Q: What chemical problem does this site on a HIT family hydrolase from Bacillales pose for a nanobody?

A: It mixes oily leucines, methionines and phenylalanines with aspartates and histidines. A binder has to cover the former while leaving the latter access to water or hydrogen-bonding partners. All structures and outcomes here are computed, and none has been checked by experiment.

Q: The target sequence is: MSCLGCDLANAKMPVHTVYEDELVRCFLDIDPFNEGHTLILLKRHVRELIELTHQETLAVMNAAKLISEKLNTCLKPDGITINQNGGKFSDLTHFHMHVIPRYENDGFTWSESTIQDGAHKRLAETADKLHGV

The starting nanobody is: QVQLQESGGGLVQAGGSLRLSCAASGSGRRFSLVGWYRQAPGKQRELVAVIWDEGTHLADSVKGRFTISRDNAKNTVYLQMDSLRPEDTAVYYCNARRGLLRGEAYWGQGTQVTVSS

Predicted starting complex, target first:
């Protein structure tokens, strides 16, 4: 069974790799937000953050630190944004983390939520619910 | 509003050929990665082929038999399927994406390909 994420992570598809170890492959996004926008993929077929083993979690975060250092040295961005989307919002259906060099006024921003629910008024209640699980 | 329209599916004898088309309309922005996936009854959707500015990639199961190409003037991506086998029977879906961070990935409705013995 073919998975695009698996093929990317395991060198079955040509990518511009910037770091690799036994558990992860890090390569440039083919449609970068800014130059140096890098993807970190697990080599195992895994979809969601909560499915990662302890060792895989460390490998991903160590790669993110290493890539961030490379970006800072080579491109000297104003900052680094790290992003990971899961569930319905994961377009690759394979765990991946973005490491994105950022610059003042580069147009990267949060949108306003369209859900009107007063969540800021329920912080203590929400914290209690999360603490109880 | 982006729409992907697949066409070219149908019934074909083993050893025959079909050409699928995926025409994109709506947003004027160029898709960075366009491709084909397929899903047979009771199975998971699997990658068939993708095309981007620097090249193409085909799944191992179809290498040597299928070719992916595009016509930028028509905003259309093609899947040429030669030497078809019964195991190629599936619904074929076009997928197009523009930047992973922005979550702009789109799917077509699917076109049925049936390969008889």
């Amino acid at each position: 069974m073919s998975c695009l994420g698996c093929d990317l992570a395991n060198a079955k598809m040509p990518v511009h790799t910037v770091y690799e170890d036994e558990l992860v492959r890090c390569f440039l996004d083919i449609d970068p937000f800014n130059e140096g926008h890098t993807l970190i993929l697990l080599k195992r077929h895994v979809r969601e953050l909560i499915e990662l083993t302890h060792q895989e979690t460390l490998a991903v975060m160590n790669a993110a630190k290493l890539i961030s250092e490379k970006l800072n040295t080579c491109l000297k961005p104003d900052g680094i944004t790290i992003n990971q989307n899961g569930g319905k919002f994961s377009d690759l259906t394979h765990f991946h983390m973005h490491v994105i060099p950022r610059y003042e006024n580069d147009g990267f921003t949060w949108s306003e939520s369209t859900i009107q629910d007063g969540a800021h008024k329920r912080l203590a209640e929400t914290a209690d619910k999360l603490h109880g699980v | 509003q982006v729409q992907l329209q697949e066409s070219g599916g149908g019934l074909v004898q083993a050893g025959g050929s079909l050409r699928l088309s995926c025409a994109a309309s709506g947003s004027g922005r160029r898709f960075s990665l366009v491709g084909w996936y397929r899903q047979a009854p009771g199975k998971q959707r699997e990658l068939v082929a993708v095309i981007w500015d620097e090249g193409t990639h085909l799944a191992d199961s179809v290498k040597g038999r299928f070719t992916i190409s595009r016509d930028n003037a028509k905003n259309t991506v093609y899947l040429q399927m030669d030497s078809l086998r019964p195991e190629d029977t599936a619904v074929y879906y076009c997928n197009a994406r523009r930047g992973l961070l922005r979550g702009e990935a789109y799917w077509g409705q699917g076109t049925q390909v049936t390969v008889s013995s």

Both are numbered sequentially, with no antibody numbering scheme. What does the binder change L101F do?

A: L101, in the CDR3 loop, lies against target I100 and F108. The design is superior by the score and becomes the reference, on which further changes are built and judged. F101 sits among target L8, L39, L41, L92 and H96, with a backbone hydrogen bond to H98. The larger ring probably fills this leucine-lined pocket well.

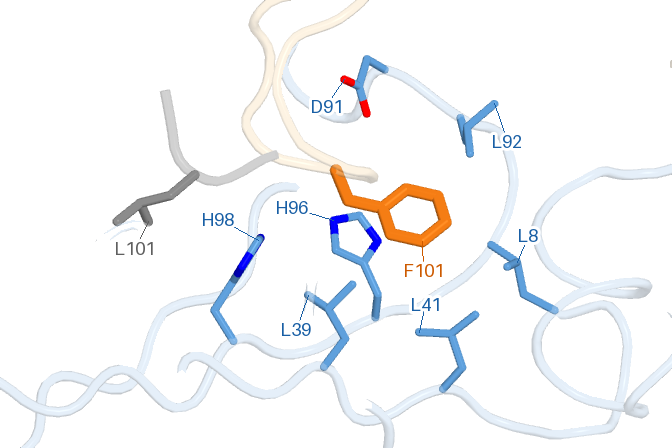
L101F near target L8, L39, L41 and H96, with the old binder overlaid on the new pose, the old side chain gray, the new one orange and target residues blue. Only one of the repeated predictions is pictured each time, with dashes for its possible hydrogen bonds; the text follows the consensus of the predictions, so the two can differ.

Q: What about W52Y with H57Y, in CDR2?

A: W52 rests on target M13, P14 and I30. H57 touches target D7, K12 and M13, hydrogen-bonding to D7 and the K12 backbone. The pair is predicted to be severely damaging and is dropped. No reliable placement emerges, so contacts cannot explain why.

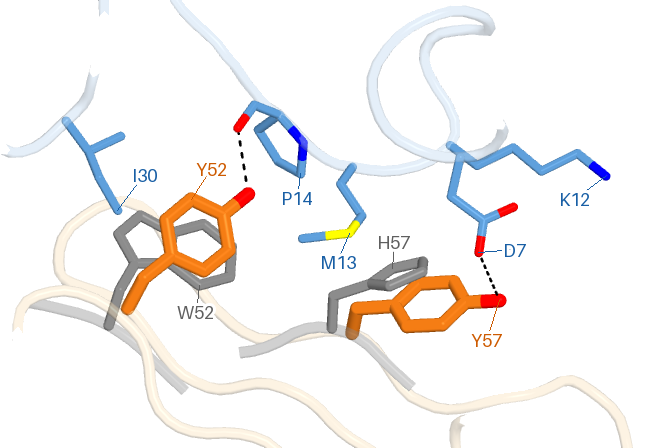
W52Y and H57Y with target D7, K12, M13, P14 and I30.

Q: And W52Y alone?

A: Replacing just the tryptophan over target M13, P14 and I30 comes out behind in the prediction. Tyrosine keeps M13 and I30 but trades packing against P14 for a hydrogen bond to its backbone, which apparently does not make up for the smaller ring.

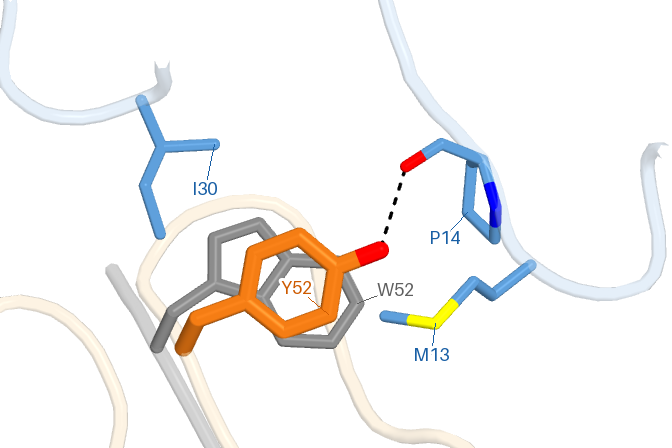
W52Y beside target M13, P14 and I30.

Q: How does W52M fare?

A: This puts a flexible chain in the ring's place on that same patch, and is far inferior by the score. Methionine reaches all three target residues, while elsewhere contacts shift and binder S32 leaves target D31. A broad, rigid surface may matter more than oiliness alone.

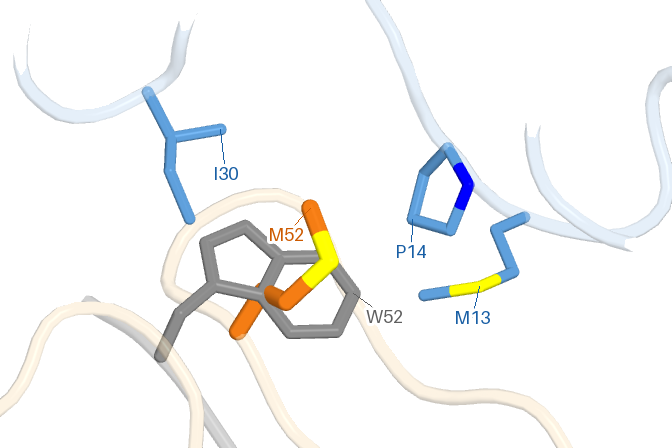
W52M against target M13, P14 and I30.

Q: What happens with F101Y?

A: F101 occupies the target's leucine pocket, beside H96. Adding a hydroxyl is predicted to impair binding. Y101 lies instead against target F33, H37 and H98, perhaps because burying a polar group among leucines is costly.

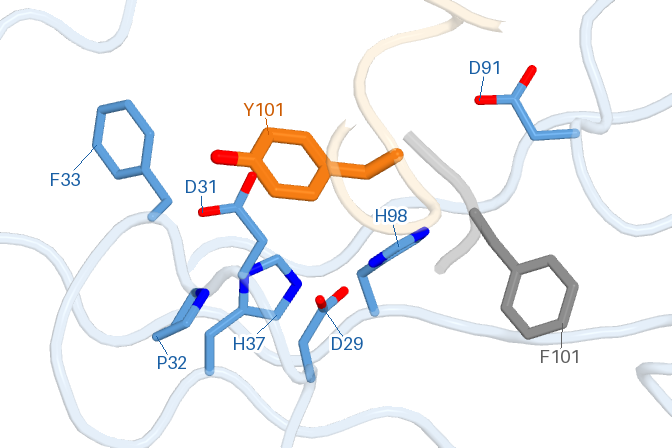
F101Y with target F33, H37 and H98.

Q: And S32T together with F101M?

A: In the reference, S32 of CDR1 touches target I30 and D31, and F101 is in the pocket. The design is inferior by the score. T32 keeps only D31, while M101 stays in the pocket, gaining target H98 but losing L8. Binder R102 adds a salt bridge to target D31. Either change could be responsible.

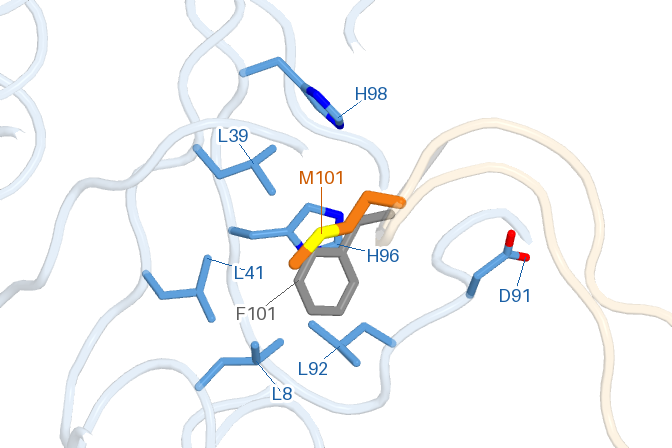
F101M among target L8, L39, L41, L92 and H96.

Q: What of W52F with F101L?

A: These shrink the side chains on the target's M13 patch and in its leucine pocket. The combination comes out behind in the prediction. F52 keeps the tryptophan's partners, but L101 moves to target F33, H37, N83, H98 and I100. Leaving the pocket may contribute, though the two effects are not separated.

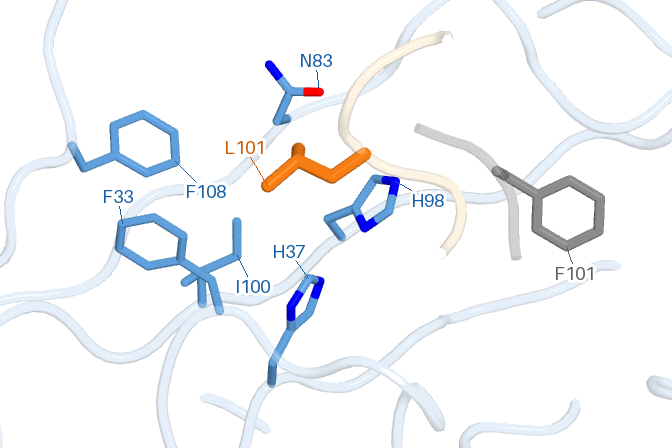
F101L near target F33, H37, N83 and H98, with the old binder overlaid on the new pose.

Q: What does L33Y do?

A: Binder L33, in CDR1, leans on target I30. The change is predicted to impair binding greatly. Y33 meets target L4 instead, and binder V50 loses target M13, suggesting that the ring does not fit where leucine does.

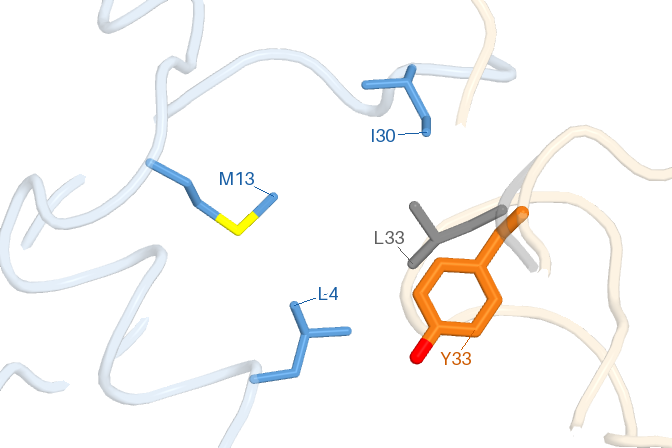
L33Y with target L4, M13 and I30.

Q: How about L100F with G103D?

A: In the reference, L100 contacts target L8, F27, I30 and L39, and its backbone hydrogen-bonds to D29. The G103 backbone bonds to target D91. This design comes out far ahead in the prediction and becomes the reference, carrying both changes along with L101F.

F100 keeps the leucine's partners, plausibly filling the space more fully, while D103 only grazes target N85 and F89. Binder Y37, R98 and W107 gain contacts with target L92, D31 and D91 respectively, and binder V50 and A105 lose theirs with M13 and D91. Neither change can take the credit alone.

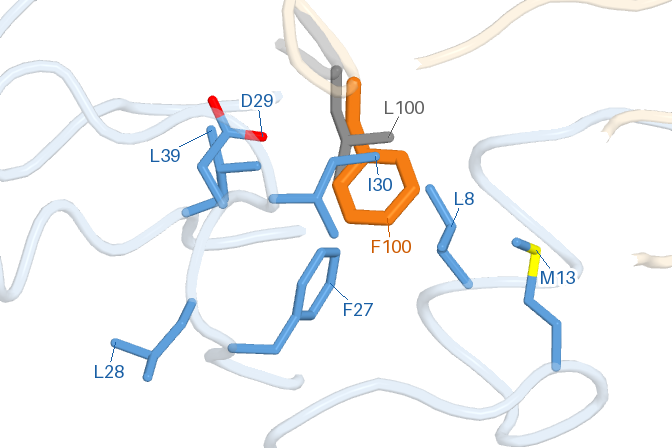
L100F among target L8, F27, I30 and L39.

Q: What does F101L do on this background?

A: F101 now touches target L8, L39, L41 and H96. Going back to leucine is predicted to be damaging. L101 remains in the pocket and reaches target L92 but misses L8, and binder Y37 and W107 lose L92. The ring seems to span the pocket better.

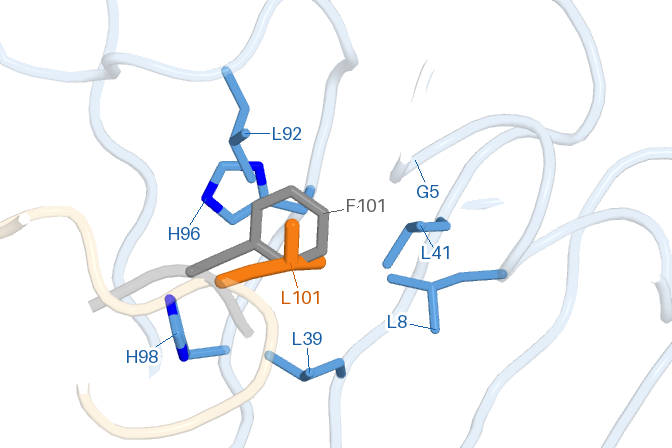
F101L with target L8, L39, L41, L92 and H96.

Q: And L33G with W52H?

A: Both old residues touch target I30, and W52 also covers M13 and P14. By the score, the design is far inferior. The prediction settles on no dependable arrangement, so blaming the lost hydrophobic surface is only a guess.

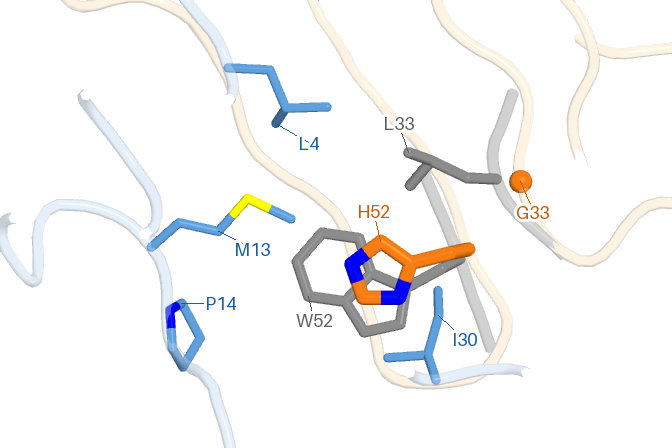
L33G and W52H near target L4, M13, P14 and I30.

Q: What about H57Y by itself?

A: H57 hydrogen-bonds to target D7 and the K12 backbone while touching M13. The change comes out far behind in the prediction. Tyrosine preserves the packing and the D7 bond but loses the bond to K12. Histidine's compact ring, with its two nitrogens, probably suits the spacing of these partners.

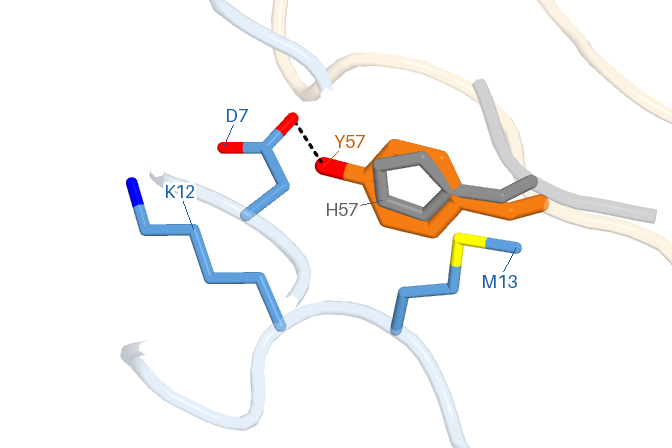
H57Y beside target D7, K12 and M13.

Q: How does F100I fare?

A: F100 nestles among target L8, F27, I30 and L39. Isoleucine is predicted to be highly damaging. It merely brushes target D29, and the contacts recently gained by binder Y37, R98 and W107 disappear. Since both leucine and phenylalanine fit here, branching next to the backbone is a likely obstacle.

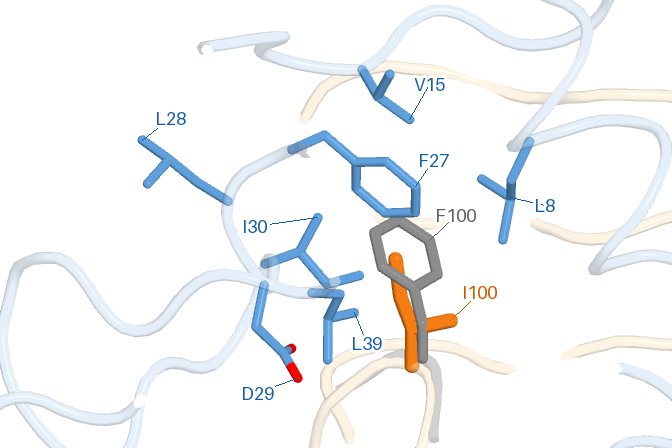
F100I with target L8, F27, D29, I30 and L39.

Q: What happens with G99P?

A: G99 makes only glancing contact with target D29, I30 and D31. Proline is predicted to impair binding sharply. It presses against I30, but neighboring F100 loses target F27, and binder Y37 and R97 lose target L92. Glycine may allow a loop shape that proline's constrained backbone cannot adopt.

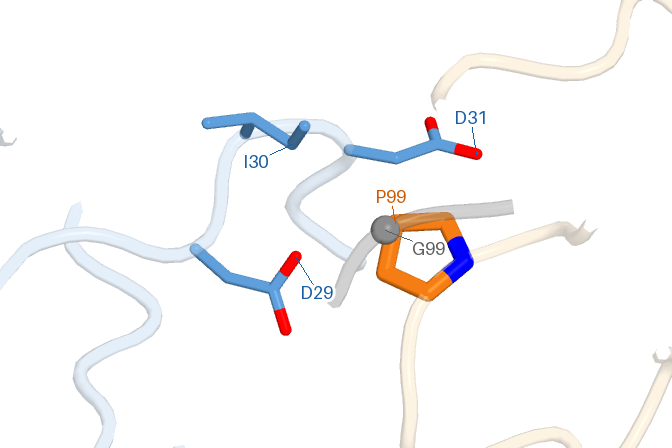
G99P alongside target D29, I30 and D31.

Q: And F101I?

A: This replaces the ring touching target L8, L39, L41 and H96, and the design falls far behind in the prediction. Isoleucine keeps the last three and adds target L92 and H98, but misses L8, while binder Y37 and R97 lose L92. The contacts do not clearly explain why it costs more than leucine, though its branching may matter.

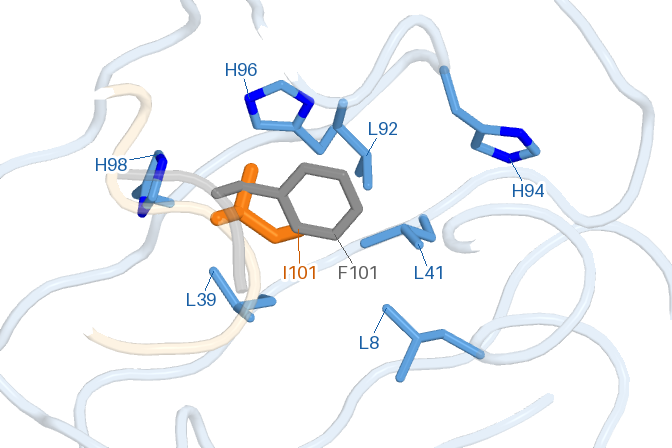
F101I among target L8, L39, L41, H96 and H98.

Q: What of W52Y with R97Q?

A: W52 covers the target's M13 patch, while R97 forms a salt bridge with target D91 and touches L92. The pair is inferior by the score. Y52 loses target P14, and neutral Q97 gives up the bridge, only skimming target L4 and L92. W52Y alone is already unfavorable on the earlier reference, so the cost of R97Q is uncertain.

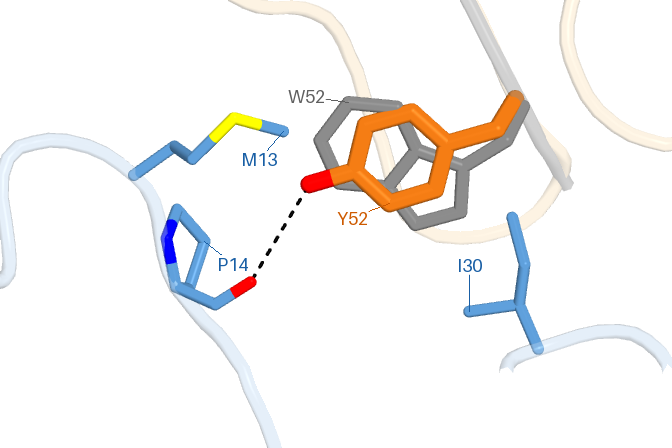
W52Y over target M13, P14 and I30.

Q: How about S32A with F101L?

A: S32 sits against target D31, and F101 in the leucine pocket. Together the changes are predicted to be very damaging. A32 shifts to target I30, and L101 loses the pocket, scarcely reaching target D29 and H98. The drop exceeds that of F101L alone, suggesting that the serine hydroxyl helps, at least alongside L101.

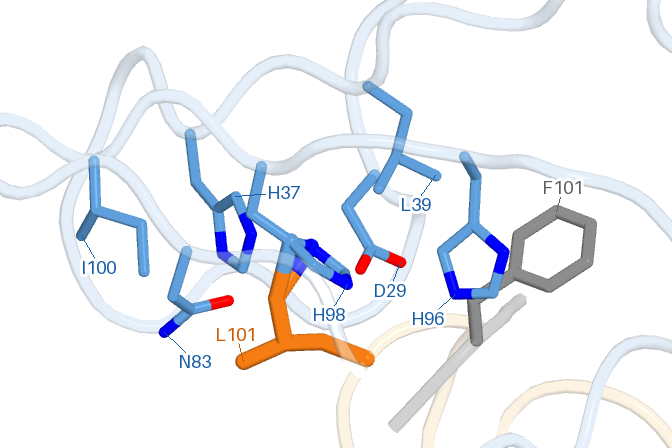
F101L near target D29, L39, H96 and H98.

Q: And F101L with R102N?

A: F101 contacts target L8, L39, L41 and H96, and R102 hydrogen-bonds to the backbone of target D31. The design comes out behind in the prediction. L101 again misses L8, and N102 finds no lasting partner. The result resembles F101L alone, so there is no clear separate effect of R102N.

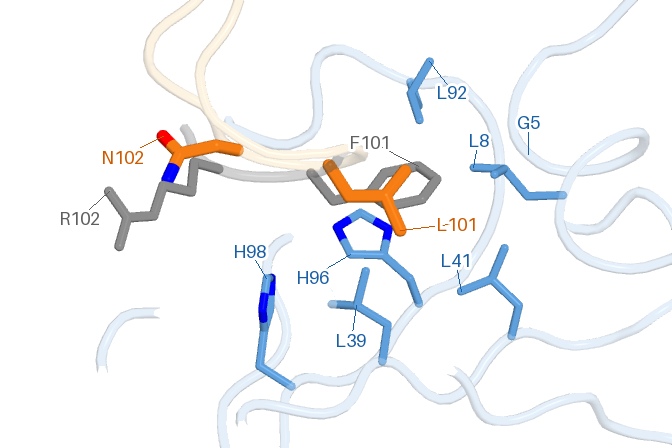
F101L and R102N with target L8, L39, L41, L92 and H96.

Q: Which design is best overall?

A: The one carrying L100F, F101 from the L101F change, and G103D. It is far superior to the start by the score, and its interface is predicted with confidence. Its sequence is: QVQLQESGGGLVQAGGSLRLSCAASGSGRRFSLVGWYRQAPGKQRELVAVIWDEGTHLADSVKGRFTISRDNAKNTVYLQMDSLRPEDTAVYYCNARRGFFRDEAYWGQGTQVTVSS

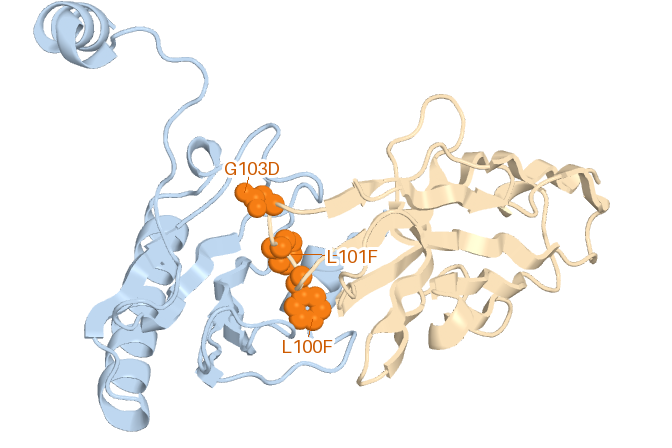
The whole final complex, with the target pale blue, the binder pale orange and side chains that differ from the start as orange spheres.

Q: So what does this target want from a binder?

A: The predictions favor adjacent phenylalanines in CDR3: F100 against target L8, F27, I30 and L39, and F101 against target L8, L39, L41 and H96. The gain with F100 is seen only together with D103. They also favor a flexible glycine at 99, a broad tryptophan at 52 over target M13 and P14, a histidine at 57 linking target D7 and K12, and a leucine at 33 on target I30.

Around this core, binder D60, R97 and R98 form modelled salt bridges with target K12, D91 and D31 respectively, though their individual worth is not isolated. The predictions argue against isoleucine at 100 or 101, a hydroxyl or a non-aromatic chain at 101, smaller residues at 52, tyrosine at 33 or 57, and proline at 99. Shape appears to count as much as hydrophobicity here.